The target was a cysteine hydrolase family protein from the Rhizobium/Agrobacterium group, possibly just one domain of it: PFFVSGTEGAEIIPNIAPQHGEAVVTKRYPNSFRETELASLLSSAGVDEVTVIGAMSHMCIDATARAASDLGSKTTVVEDACATRDLEFRGEVVPAAKVHAAYMSALAFGYGQVVSTRDYLAK

The starting design was a 68-residue minibinder: MSRRTRRAVLLVDAPDDPDVEAPVPIALPDSSGVGISGPDEMRELVDPDEWERMLRAADEVLRDVRSA

Modelled complex:
Amino acid sequence: PFFVSGTEGAEIIPNIAPQHGEAVVTKRYPNSFRETELASLLSSAGVDEVTVIGAMSHMCIDATARAASDLGSKTTVVEDACATRDLEFRGEVVPAAKVHAAYMSALAFGYGQVVSTRDYLAK
Amino acid sequence: MSRRTRRAVLLVDAPDDPDVEAPVPIALPDSSGVGISGPDEMRELVDPDEWERMLRAADEVLRDVRSA
Repeated sequence: PFFVSGTEGAEIIPNIAPQHGEAVVTKRYPNSFRETELASLLSSAGVDEVTVIGAMSHMCIDATARAASDLGSKTTVVEDACATRDLEFRGEVVPAAKVHAAYMSALAFGYGQVVSTRDYLAK
Repeated sequence: MSRRTRRAVLLVDAPDDPDVEAPVPIALPDSSGVGISGPDEMRELVDPDEWERMLRAADEVLRDVRSA
């Protein structure tokens, strides 16, 4: 569980810890469905649509969003509720902003809706 | 009675070390919100301002789902 904000100096951190009744699934792979109860939990709850947020855009977000879509769920990624880091390939740095844009573009092409928080909340 | 779409929000944390178990919070239809959990290592890999922006946006998404 996430620790309560406000105990570490002057800054207040939003409380995004799991609440009562919310499931937590332990995973060992970027794909949150792999070797976990996630698919069964979503199916048992009658979930039609999945929204993916968190970290990192190029890894767990990408893997989980694709898996949700492949399993038949209508999938949405809230892109500004995702974050990533710089990557490196053959000695060349790919800045985090470019990493993020590339992965969001790919997801939007064939896997689901990619929206801002503002657009997500407006619907 | 109109058909109601059931929505779940998945707040995904990326393990940096495959030997470290990380919880995957799941927003289920009846309560819907979850927190980020995982080792501080992920926070260290992401720019602090971007991490904070992500948390604030995630909080807004979670508030929306939790209030539905």

At the site, the binder's first strand paired with the target backbone from D48 to A55, and its second strand ran along target A23 to K27. Two binder helices lay against the target around M56, D80 to R85, and Y120. All structures and binding effects described here came from computation, with no laboratory measurement. Each step added mutations to the template, the best binder up to that point.

The first step was R4S + P15A + P23R + W51A, and predicted affinity increased. Binder position 23, in the second strand, went from a proline that grazed target V24 to T26 to an arginine resting on target V24. Proline fits poorly in most strands, so its removal may have helped. Loop residue 4 still only brushed target D48, loop residue 15 lost its faint contacts, and helix residue 51 gave up its packing on target A55. No single mutation could be credited, and all four entered the template.

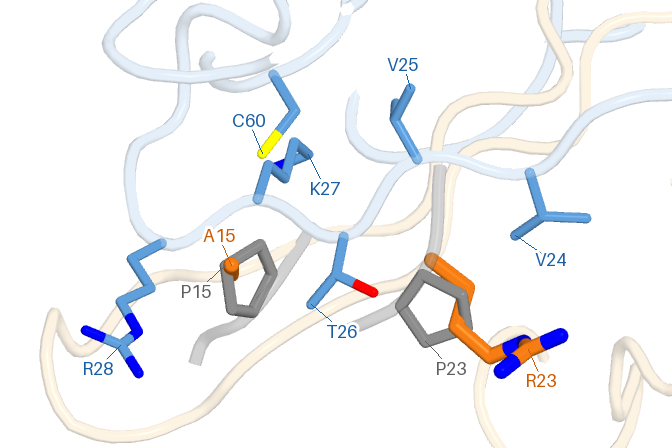
P23R and P15A near target V24 to R28 and C60, with old side chains gray, new ones orange and target residues blue. These views use one predicted model apiece and draw its polar contacts as dashes; the description keeps to bonds found in a majority of the models.

S31E + V46F came next, with a negative predicted effect. In the loop between the binder's helices, phenylalanine kept valine's contacts with target A83 and T84 and added A55 and M56. However, binder D16 lost its salt bridge to target R85, so the ring may have crowded its surroundings. Loop residue E31 also placed a negative charge near target E22. The template was unchanged.

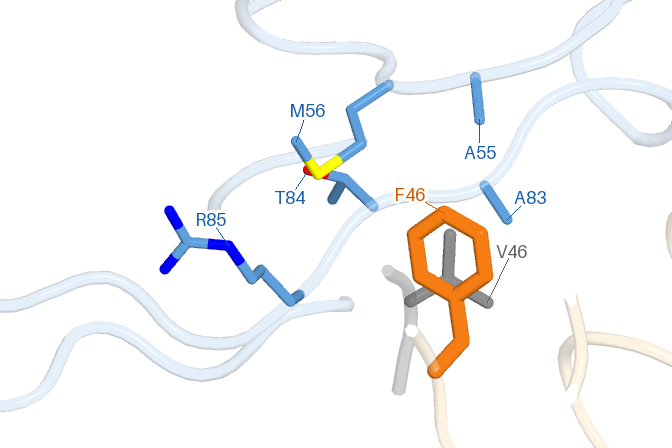
V46F with target A55, M56 and A83 to R85.

With E41S + V46L, predicted affinity stayed about level. Leucine extended position 46 to target M56 while keeping A83 and T84, but neighbouring binder D47 lost its backbone hydrogen bond to target T84, perhaps offsetting the gain. Helix position 41 had no lasting target contact as either residue. Neither mutation was kept.

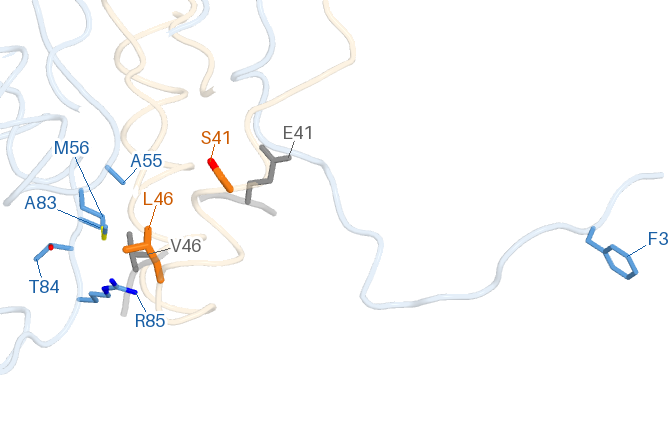
V46L and E41S with target F3, A55, M56 and A83 to R85.

E21R + G38A + A57P + D64Q made the binder far less likely to bind, by the model, and its pose moved. Two salt bridges disappeared, from binder loop residue E21 to target R28 and from helix residue D64 to target K123. Arginine at 21, probably repelled by R28, found no stable partner. Proline at 57 kept target A81 but lost D80 and may have distorted the second helix, while A38 merely grazed target K27. The set was discarded.

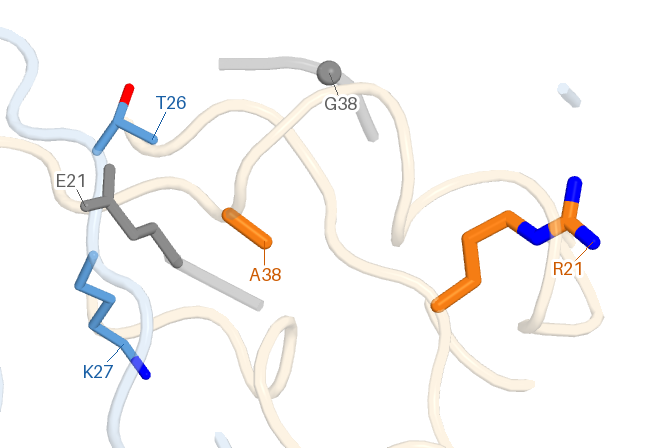
E21R and G38A with target T26 and K27, the old binder overlaid on the new pose.

The predicted effect of A22Q + M54D was strongly negative. In the binder's second strand, A22 had packed against target K27 and hydrogen-bonded to its backbone, and glutamine did neither. In the second helix, M54 had covered target A81, C82 and A83, whereas aspartate reached only A83. A short, charged side chain was probably a poor match for that nonpolar patch. The pair was dropped.

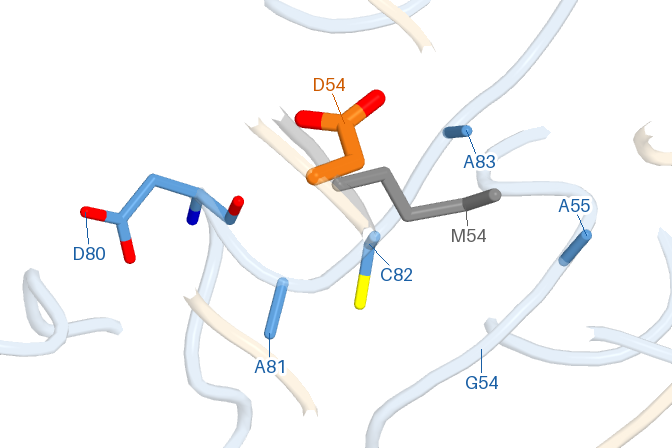
M54D with target G54, A55 and D80 to A83.

Predicted affinity decreased with V34L + D64Q. Binder loop residue 34, previously just brushing target H20, now lay against target E22 and A23 and made a backbone hydrogen bond to E22. Glutamine at 64 stayed on target L121 and bonded to its backbone, but gave up the salt bridge to K123. That lost charge pair may have outweighed the new contacts, and the template stood.

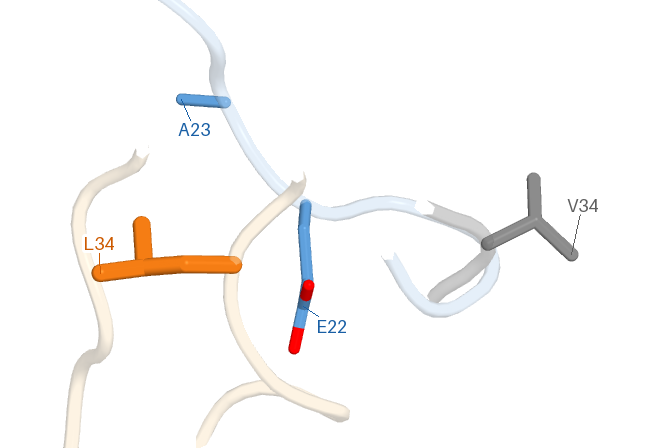
V34L with target E22 and A23, the old binder overlaid on the new pose.

V12F + A22F was expected to hurt. Binder V12, in the first strand, had nestled against target C60, I61 and T64. Phenylalanine kept these and also reached target K27, S32 and V52. Yet binder D13 lost its hydrogen bond to K27, and F22 lost the backbone pairing with K27, as Q22 had. Added bulk plausibly disturbed the backbone fit there, and both mutations were set aside.

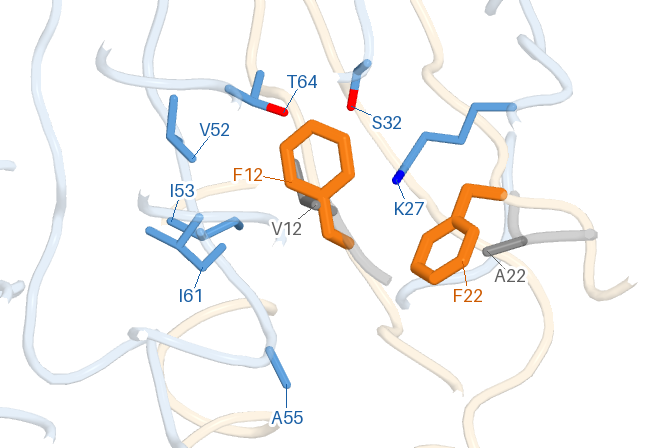
V12F and A22F with target K27, S32, V52, I53, A55, I61 and T64.

After D16F + V24E + V61N + L62Q, predicted affinity fell sharply and the binder shifted position. Binder loop residue 16 traded its salt bridge with target R85 for contact with P30. Strand residue 24 lost both its backbone pairing with target V25 and its side-chain packing. In the second helix, V61 had rested on target I53, V78 and Y120, and L62 on I53; their polar replacements left that surface. Losing so much hydrophobic contact probably contributed. None was retained.

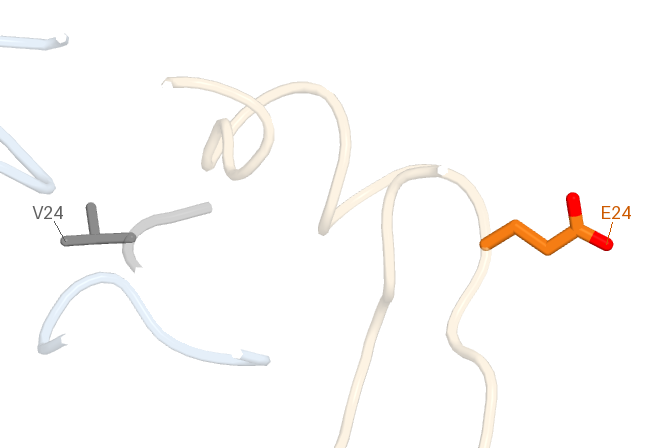
V24E, with the old binder overlaid on the new pose and no target residue near enough to draw.

R6A + S32D had a negative predicted effect. At the start of the binder's first strand, R6 had hydrogen-bonded to the backbone of target A45, lain against G46 and paired with D48 and E49. Alanine touched target V47 and paired only with D48, which suggested a looser strand end. Loop residue 32 stayed at the margin near target H20. The template remained as it was.

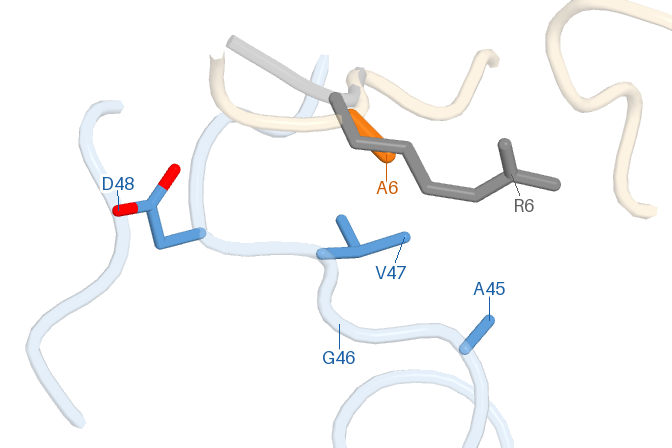
R6A with target A45 to D48.

A14F + E41R left the predicted affinity essentially unchanged. In the loop after the binder's first strand, phenylalanine added target M56 and M59 to alanine's contact with C60, while position 41 again made no lasting contact. Aromatic rings often sit well against methionine, and the contacts did not explain the lack of gain. The pair was not adopted.

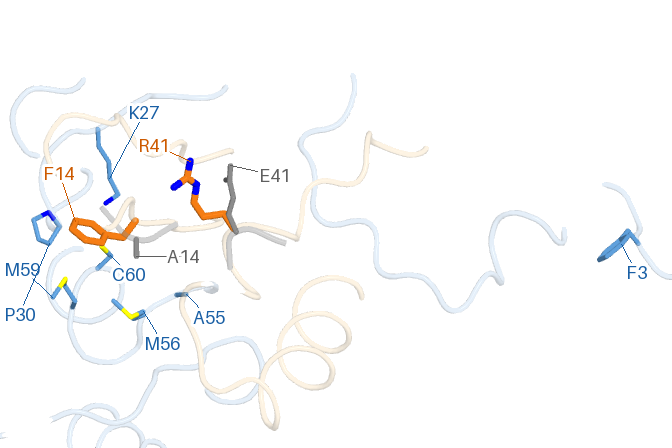
A14F and E41R with target F3, K27, P30, A55, M56, M59 and C60.

By the model, the binder carrying A8N + V24E was less likely to bind. Asparagine at 8 preserved the first strand's backbone pairing but set a polar amide against target L42 and V47. Glutamate at 24 again lost the pairing with target V25, and the adjacent binder residues R23 and I26 lost packing on target V24 and A23. Both strands seemed to prefer nonpolar side chains at these positions, and the mutations were rejected.

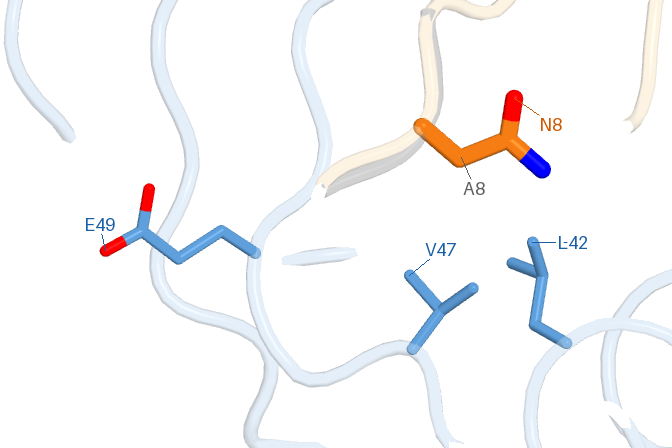
A8N with target L42, V47 and E49.

R3Q + S4Q + V12A + V61M was expected to hurt badly. Binder positions 3 and 4 made little or no contact before or after. Alanine at 12 kept the backbone bonds and target C60 but no longer reached I61 or T64, probably leaving a gap. Methionine at 61 added target T117, yet binder L62 lost target I53 and binder R7 lost its hydrogen bond to target Y120. Either core mutation could have been responsible, and the template stayed.

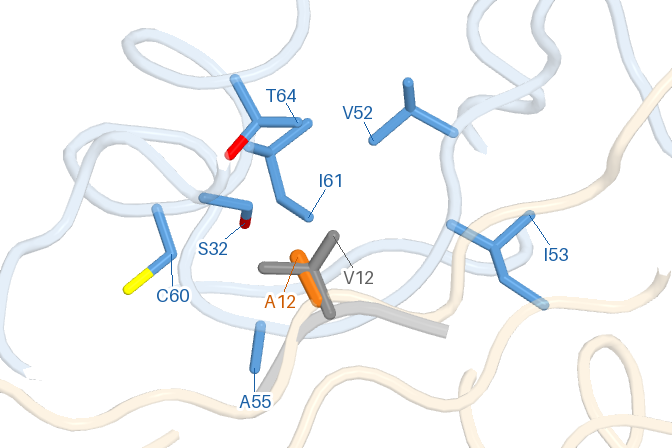
V12A with target S32, V52, I53, A55, C60, I61 and T64.

For D47P + R53E, the predicted effect was negative. Binder loop residue D47 had made a backbone hydrogen bond with target T84; proline, which has no backbone NH, packed on target R85 instead. Helix residue R53 had hydrogen-bonded to the backbone of target D80 and C82. Glutamate could not donate those bonds and may have been repelled by D80, which it only grazed. Neither was carried forward.

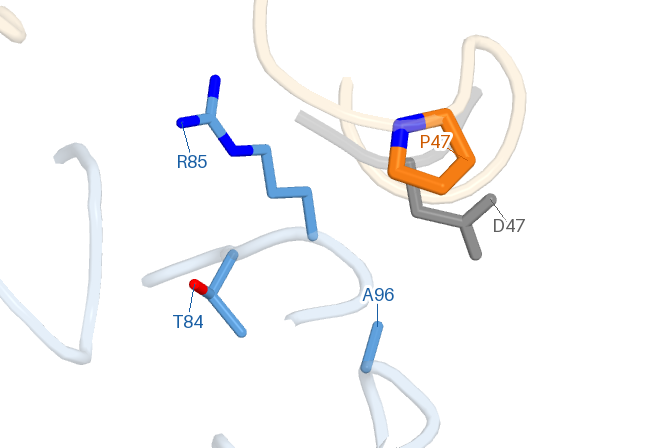
D47P with target T84, R85 and A96.

P25Y + V34P increased predicted affinity. In the binder's second strand, P25 had only skimmed target A23 and V24, whereas tyrosine lay against target P18 and V24. A flat ring suits such nonpolar neighbours, and removing another strand proline may also have helped. Loop position 34 remained peripheral, moving from target H20 to Q19, and binder M42 gained contact with target A55. Both mutations joined the template.

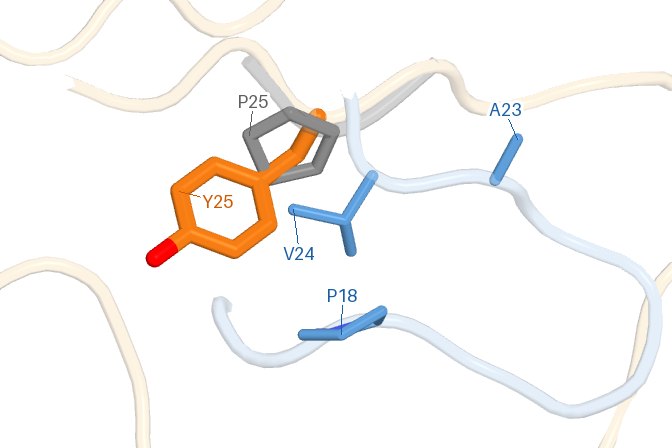
P25Y with target P18, A23 and V24.

S31R + G38W was about neutral in its predicted effect. Binder loop residue 31 exchanged a hydrogen bond with target E22 for one to the backbone of H20, packing on H20 and G21, which looked like an even trade. Tryptophan at loop position 38 found no lasting partner. The template did not change.

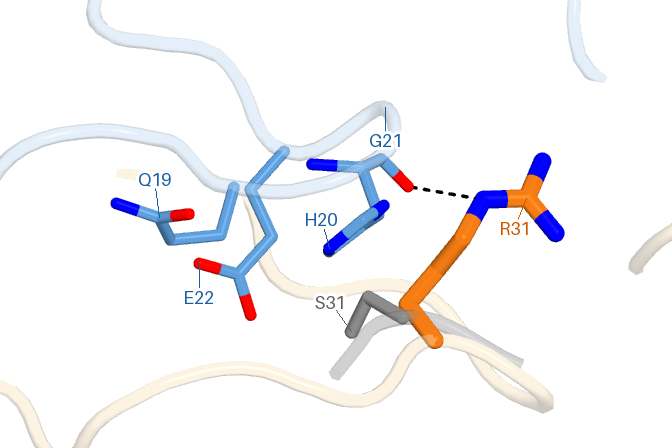
S31R with target Q19 to E22.

The predicted effect of T5R + V46L was positive. Binder loop residue 5 gave up a hydrogen bond to target E49, and the arginine only brushed target D48, E49 and K74, though its charge may have complemented the two acids. Leucine at 46 again added target M56 to A83 and T84. Because V46L had given no net gain alongside E41S, the benefit could have come from R5 or from the altered background. Both were kept.

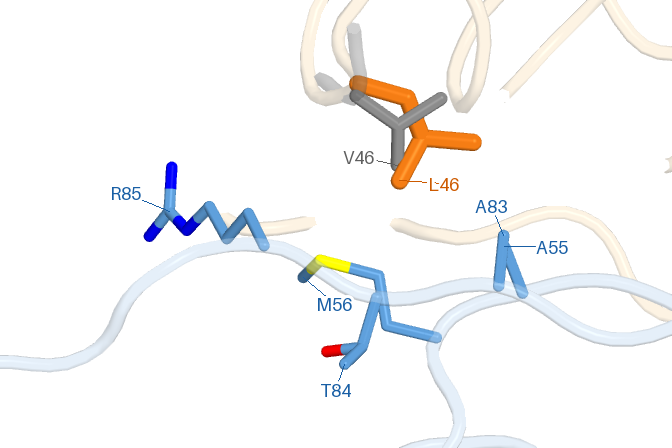
V46L with target A55, M56 and A83 to R85.

This gave the best design overall, carrying R4S + T5R + P15A + P23R + P25Y + V34P + V46L + W51A. Its interface was modelled with confidence, and it was predicted to bind far better than the start: MSRSRRRAVLLVDAADDPDVEARVYIALPDSSGPGISGPDEMRELLDPDEAERMLRAADEVLRDVRSA

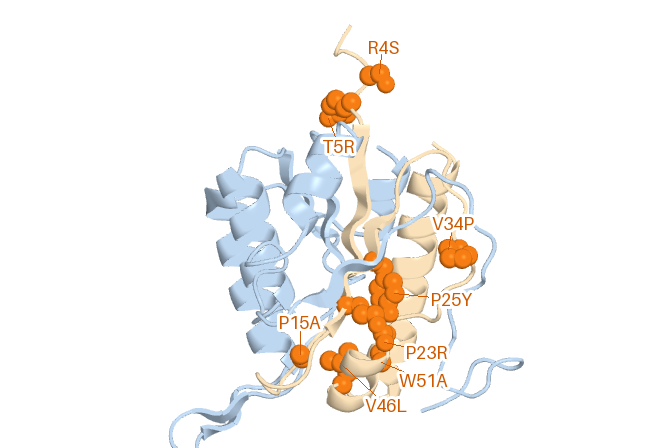
The whole final complex, with the target pale blue, the binder pale orange and side chains that differ from the start as orange spheres.

Although mutations always came in groups, the predictions favored a consistent picture. Two binder strands carried the backbone pairing, residues 6 to 12 along target D48 to A55 and residues 22 to 26 along target A23 to K27. In the binder, the preferred side chains were alanine at 8 and 22, valine at 12 and 24, and arginine and tyrosine in place of the prolines at 23 and 25. Hydrophobic binder residues covered the nonpolar patches, with L46 on target M56, A83 and T84, M54 on target A81 to A83, and V61 and L62 on target I53.

Among polar contacts, the predictions favored keeping binder R6 and R53 as hydrogen-bond donors, and binder D16, E21 and D64 as acids near target R85, R28 and K123. They disfavored sets that put polar groups on hydrophobic patches, reversed charges, resized binder position 12 or introduced proline at 47 or 57. Extra side-chain contacts brought no predicted gain when they came at the cost of backbone pairing.